# Shaping a minibinder against a Capnocytophaga MORN repeat variant

The target was a MORN repeat variant from Capnocytophaga, and the sequence used may represent a single domain of it. The binder was a helical miniprotein of 82 residues.

Target sequence: MKRLEFIKKTGLVAVGLPLLSSFEVFSFTRGYQQVIYPPVDDRFETFDFELFEKLKKLDKDYQKNLAEGNDYVSVVLPDGTYFYIDDSSKTKDYYYIKEFPPYSYFAVAKSYDRRGYITEKGLLGEPRFWEKGRWYYFNKEGKLEKTINYDEVSKFTFEQVEDFCLSKGMKLRRGYNDGRVYTGARIERVYRPGASYNCWEIVYKRETHLDWYRLDLQTGEVLSYNKYDGFRC

Starting binder: GQEELDKKIEELAMKYKEELRKAKSKEELEETYKKYMAIGDKLLREEAEDYERMMEPLTEIFEFLFDKALPKLEEELKKAGQ

Here is the predicted structure of the unmutated complex.
Amino acid sequence: MKRLEFIKKTGLVAVGLPLLSSFEVFSFTRGYQQVIYPPVDDRFETFDFELFEKLKKLDKDYQKNLAEGNDYVSVVLPDGTYFYIDDSSKTKDYYYIKEFPPYSYFAVAKSYDRRGYITEKGLLGEPRFWEKGRWYYFNKEGKLEKTINYDEVSKFTFEQVEDFCLSKGMKLRRGYNDGRVYTGARIERVYRPGASYNCWEIVYKRETHLDWYRLDLQTGEVLSYNKYDGFRC
Amino acid sequence: GQEELDKKIEELAMKYKEELRKAKSKEELEETYKKYMAIGDKLLREEAEDYERMMEPLTEIFEFLFDKALPKLEEELKKAGQ
Repeated sequence: MKRLEFIKKTGLVAVGLPLLSSFEVFSFTRGYQQVIYPPVDDRFETFDFELFEKLKKLDKDYQKNLAEGNDYVSVVLPDGTYFYIDDSSKTKDYYYIKEFPPYSYFAVAKSYDRRGYITEKGLLGEPRFWEKGRWYYFNKEGKLEKTINYDEVSKFTFEQVEDFCLSKGMKLRRGYNDGRVYTGARIERVYRPGASYNCWEIVYKRETHLDWYRLDLQTGEVLSYNKYDGFRC
Repeated sequence: GQEELDKKIEELAMKYKEELRKAKSKEELEETYKKYMAIGDKLLREEAEDYERMMEPLTEIFEFLFDKALPKLEEELKKAGQ
């Protein structure tokens, strides 16, 4: 009998049961863990030059990077939102914006051509570039040309991977992760048509060891688990 | 397949750990890291189905082990008056 079914069936016993109290607390706590995705729509847009100019004033390293030939900003705003904005229009014919809100596991990524016209946009998972949800691609005339829903490759969802990680006592980090020394669980959807290595990949650094899980994209079954012990005494 | 590659990475990581323990300076730790990253790179080029995908977790494992070895070395050097 499932825990919830047991609680429902015993609720009629009416003796101030701790199970009812546990059920209410448990149910209420779970409601606070919703995954919130930043919005991305399919409409045409242009590169936000005004935002770029404003953020240059906030990035202490902008002038140093510019002197080295790199025209970009990388800055965390007071509300915790991270922006990376890159003007590679002169060298690689594009502009790029990544906006990482503090409440999300995903950043909004947008690429633009030399004219500042949107070419593609969608959600990116960290720490590696993996596409989440719907991505929109635009032709040279600024018309929506193609939509790809990257979530279609896995029946086991990101929310289910999040539940798996929490069940293993892993910490999950929302928002921008500035350091490589201390991070939450690194989650990646690894997919290439026909590849034998397709999986949800999870890497988590604990105090004494590193855990590496691979989960099946369709079922969530643990395909492999590897442990790398830092040092044994 | 992937299971076999994972075992080879584990074996390589064990050898890397032993050499990290033998290092007597930060410079020797860094040399050990570079040596074993080169061995790992060659292993992945020869045996990984997707080389670039596998370089990321290999790097994470080796950096994790390095980051655990460095504080221990620094503590040992301090005890020896160095």

The target's site spanned strands and adjoining loops. The strands displayed charged side chains, including R186, E188 and E201, alongside the greasier V203, L210, W212 and Y228. The loops contributed R128, Y197 and F231, among others. The binder faced this surface mainly with helices 1 and 3. Throughout, residues numbered above 100 belong to the target and the rest to the binder.

All structures and binding effects described here were predicted by computer, not measured in a laboratory. Each step was compared with the working design, the best variant found up to that point.

## Step 1: P57E

P57E greatly reduced predicted binding. The binder's P57, in helix 3, had rested against the target's W212, but the glutamate variant could not be placed reliably on the target. A negative charge may have been unwelcome so near the target's acidic E201. The starting sequence remained the working design.

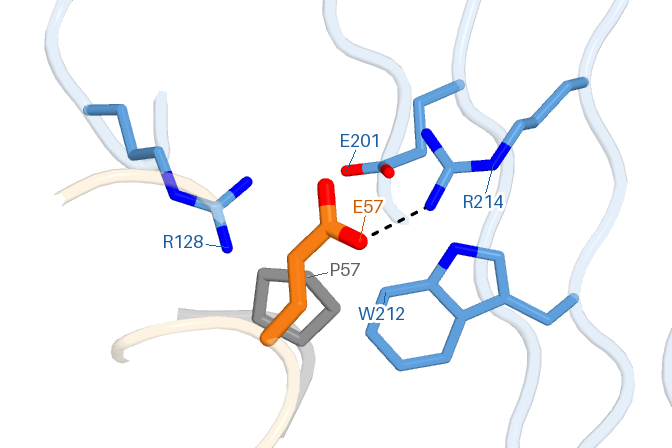
P57E is shown with target R128, E201, W212 and R214, with the old side chain gray, the new one orange and target residues blue. Only one of the repeated predictions is pictured each time, with dashes for its possible hydrogen bonds; the discussion ignores those that don't recur across predictions.

## Step 2: E10N

Predicted binding improved with E10N, which entered the working design. In helix 1, the binder's E10 had only grazed the target's Y228. Asparagine packed against that ring and hydrogen-bonded to both Y228 and N226. Its short, neutral amide can donate as well as accept hydrogen bonds, which probably suited these polar partners.

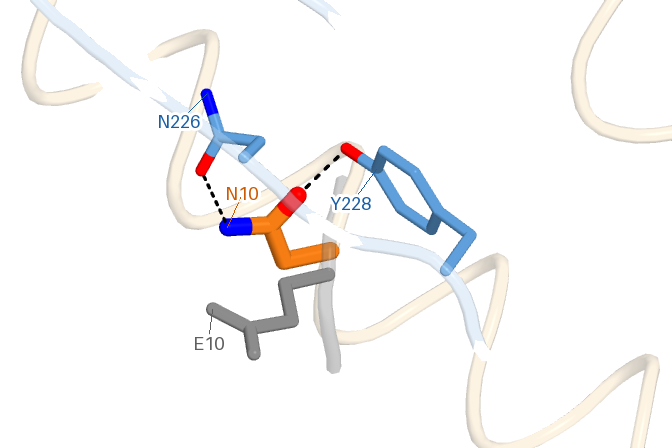
E10N is shown with target N226 and Y228.

## Step 3: E56A, E60D and F64I

Together, E56A, E60D and F64I sharply reduced predicted binding and were discarded. All lay in helix 3, where E56 and E60 had formed salt bridges with the target's R186, and F64 had lain against K205, H209 and L210. The variant had no dependable bound arrangement. Removing one acid, shortening another and losing an aromatic ring could each have contributed.

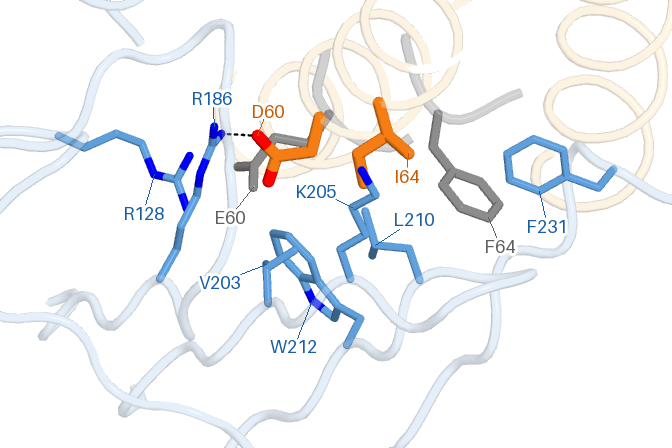
F64I and E60D are shown with nearby target residues, including R186, V203, K205 and L210.

## Step 4: P57K

P57K reduced predicted binding and was set aside. Like proline, the lysine touched the target's W212, but it found no salt-bridge partner. Elsewhere, the binder's Q2 and D6 lost contact with R214, and M54 lost contact with W212. In this background, lysine apparently disturbed the fit without gaining anything in return.

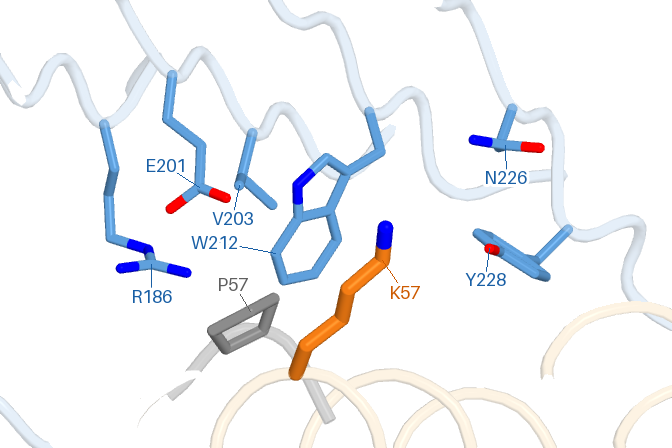
P57K is shown with nearby target residues, including E201, V203 and W212.

## Step 5: L20D

With L20D, predicted binding was greatly reduced, so leucine stayed. The binder's L20, in helix 1, had packed against the target's loop residue F231, whereas the aspartate variant yielded no trustworthy complex. A short, charged side chain was probably a poor replacement for a hydrocarbon beside an aromatic ring.

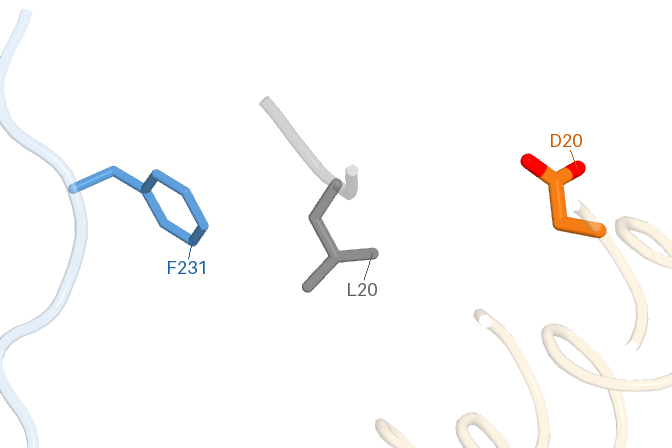
L20D is shown with target F231, with the variant laid onto the earlier design's pose.

## Step 6: L20F

L20F also reduced predicted binding by a wide margin and was dropped. Phenylalanine lost leucine's contact with the target's F231 and only brushed R232. The binder's R21 shifted from F231 to C233, and packing of E56 on R186 and E60 on V203 disappeared. Hydrophobicity alone was evidently insufficient, suggesting that leucine's size and shape mattered too.

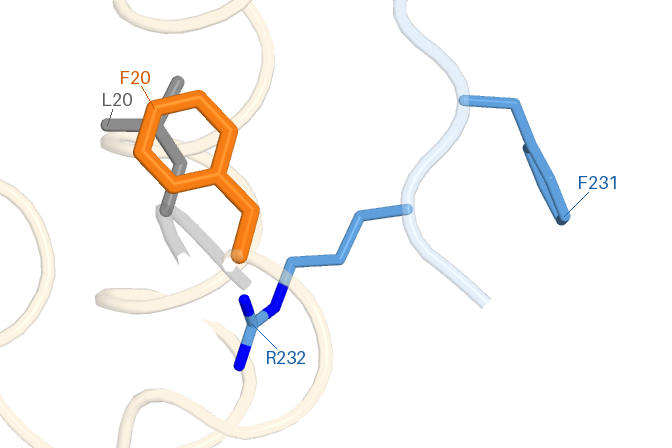
L20F is shown with target F231 and R232.

## Step 7: A69V

A large reduction in predicted binding followed A69V, and alanine was retained. The binder's A69, in helix 3, had touched the target's F231. With valine, the binder's placement became uncertain. The branched side chain may have crowded the ring, and valine is also less favorable in helices than alanine.

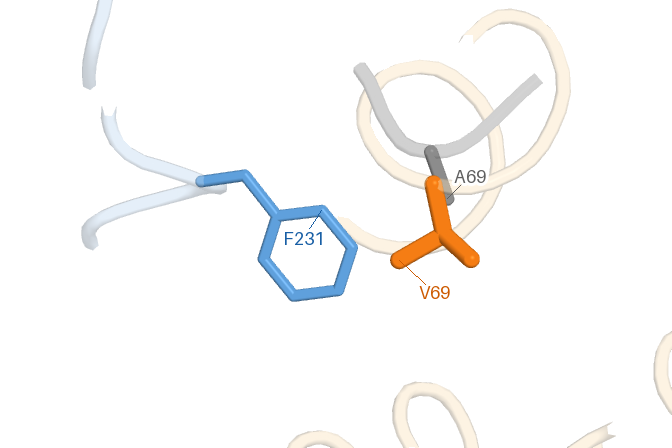
A69V is shown with target F231.

## Step 8: E49D, E60F and I61G

The combination of E49D, E60F and I61G strongly reduced predicted binding and was not kept. The binder's loop residue E49 had contacted the target's Y197. In helix 3, E60 had engaged R186 and V203, while I61 had packed against L210, W212 and Y228. No convincing complex emerged. Glycine would remove that hydrophobic packing and could loosen the helix, but its effect could not be separated from the others.

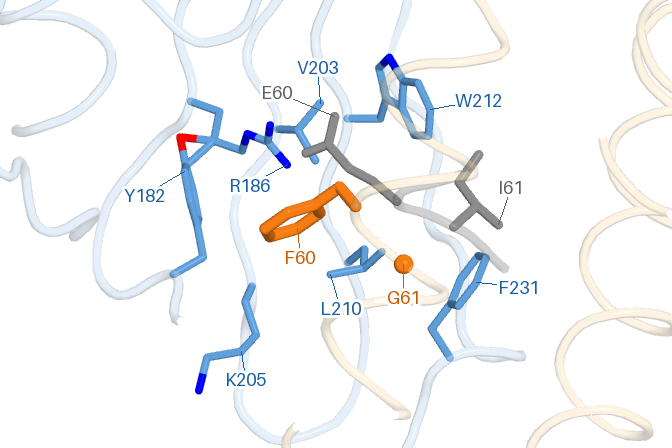
E60F and I61G are shown with nearby target residues, including R186, V203, L210 and W212.

## Step 9: K68Q

K68Q improved predicted binding and joined E10N in the working design. In helix 3, the binder's K68 had hydrogen-bonded to the backbone of the target's E207 and packed against G230 and F231. Glutamine preserved these contacts and added a hydrogen bond to the F231 backbone, its amide plausibly linking the two loops better. The binder's F64 also reached G230, although E56 lost its packing and salt bridge with R186.

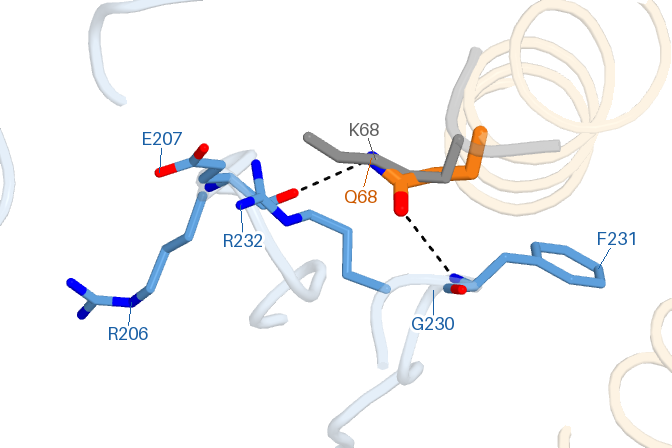
K68Q is shown with nearby target residues, including E207, G230 and F231.

## Step 10: P57K, E60M and P71A

Predicted binding improved when P57K, E60M and P71A were made together, and all three were carried forward. Where proline had touched only the target's W212, K57 now also packed against V203 and E201 and formed salt bridges with E188 and E201. M60 gave up glutamate's salt bridge with R186 but still packed against R186 and V203, and added Y182. Position 71, also in helix 3, had no lasting target contact before or after, though alanine generally suits a helix better than proline.

The binder's E56 regained its salt bridge with R186, while D50 and R53 engaged R128. Since P57K had reduced predicted binding in step 4, lysine's value seemed to depend on its surroundings, and no single substitution could take the credit.

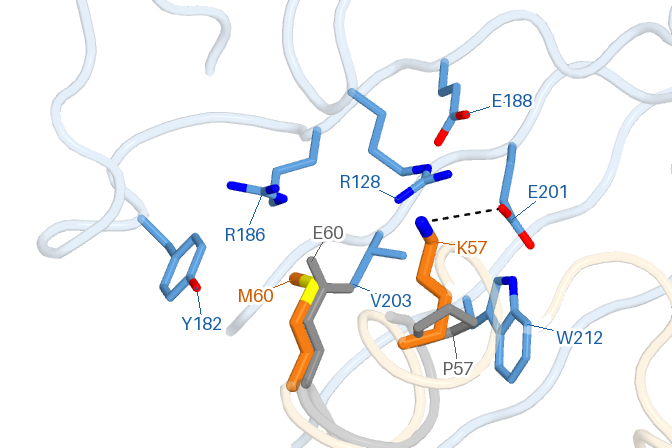
E60M and P57K are shown with nearby target residues, including Y182, R186, E188, E201 and W212.

## Step 11: K57A, I61L and F64Y

K57A, I61L and F64Y jointly reduced predicted binding, leaving the working design as it was. A57 touched the target's W212 but lost the salt bridges to E188 and E201. L61 kept Y228 while exchanging W212 for L210. Y64 still packed against K205, H209 and L210, lost G230, and gained hydrogen bonds to the backbone of R206, E207 and H209. The lost charge pairing may have outweighed these gains, though the substitutions were not tested separately.

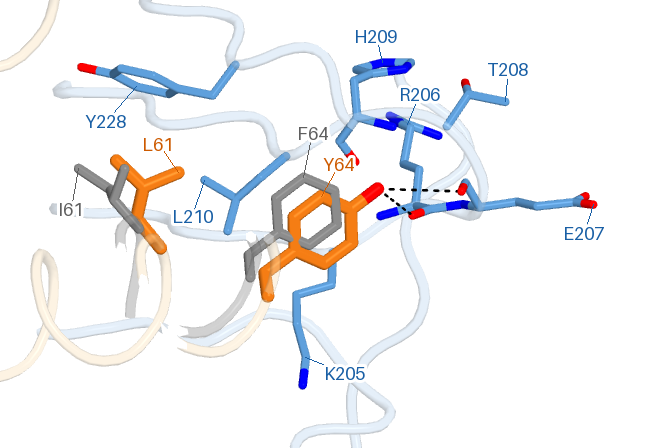
F64Y and I61L are shown with nearby target residues, including R206, E207, H209, L210 and Y228.

## Step 12: I61F

I61F severely reduced predicted binding, so isoleucine remained. The binder's I61 had nestled against the target's W212 and Y228, but the phenylalanine variant could not be positioned with any certainty. A larger, rigid ring probably did not fit against these aromatic side chains.

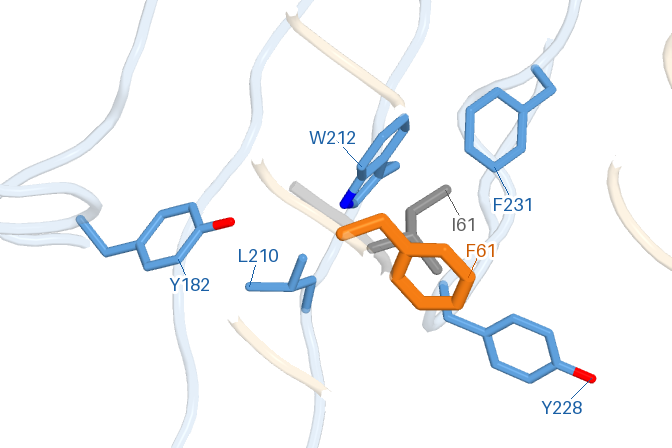
I61F is shown with nearby target residues, including L210, W212 and Y228.

## Step 13: E11K

E11K left predicted binding essentially unchanged and was not adopted. Neither side chain at this helix 1 position made sustained contact with the target, which probably explained why reversing the charge mattered so little.

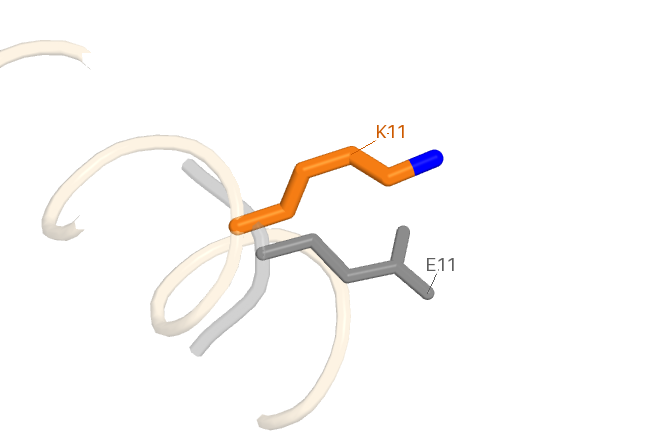
E11K is shown with no target residue close enough to be drawn.

## Step 14: T32I

Predicted binding was about the same after T32I, and the working design kept threonine. This helix 2 position stayed clear of the target with either residue, so the added hydrophobicity had no apparent partner there.

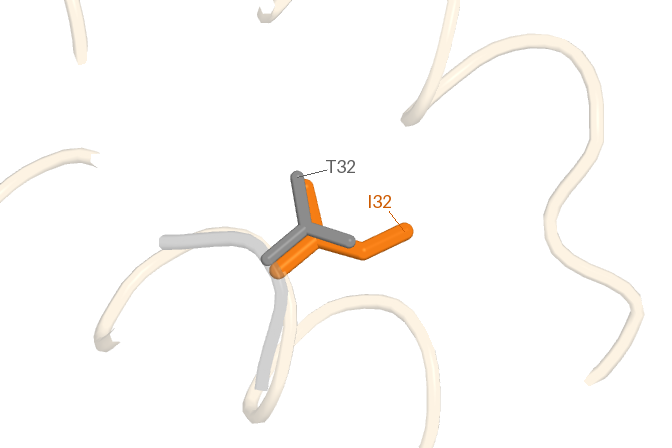
T32I is shown with no target residue close enough to be drawn.

## Step 15: L20Q

L20Q reduced predicted binding and was rejected. Unlike leucine, glutamine made no persistent contact with the target. The binder's K17 also lost its hold on G230 and F231, and M54 left W212. New contacts, including K72 with F231, apparently did not compensate. As with aspartate and phenylalanine, the result suggested that leucine fitted F231 particularly well.

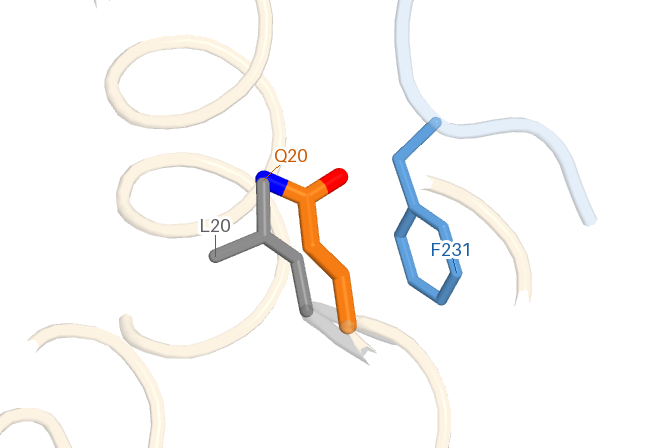
L20Q is shown with target F231.

## The resulting design

The best design came from step 10 and carried E10N, P57K, E60M, K68Q and P71A. Its predicted binding was greatly improved over the start, and its interface was modelled with confidence.

Final binder: GQEELDKKINELAMKYKEELRKAKSKEELEETYKKYMAIGDKLLREEAEDYERMMEKLTMIFEFLFDQALAKLEEELKKAGQ

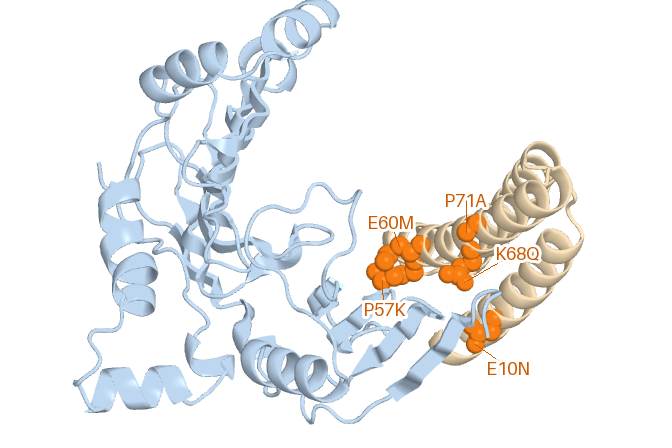
The whole final complex is shown with the target pale blue, the binder pale orange and side chains that differ from the start as orange spheres.

## What the predictions favored for this target

The predictions favored closely fitted hydrophobic side chains on the binder: leucine at 20 and alanine at 69 against the target's F231, and isoleucine at 61 against W212 and Y228. Neutral amides suited the polar edges, with N10 meeting the target's N226 and Y228, and Q68 meeting the backbone of E207 and F231.

Across the charged strands, the favored arrangement paired the binder's K57 with E188 and E201, M60 with Y182, R186 and V203, and E56 with R128 and R186. K57 and M60 were supported only as a package with A71. The binder's F64 covered K205, H209 and L210, though it was never varied alone.

The changes to avoid, on these predictions, were added bulk at 20, 61 or 69, polar replacements at 20, and glutamate at 57. Substitutions at 11 and 32, which lacked steady target contacts, offered no clear predicted benefit.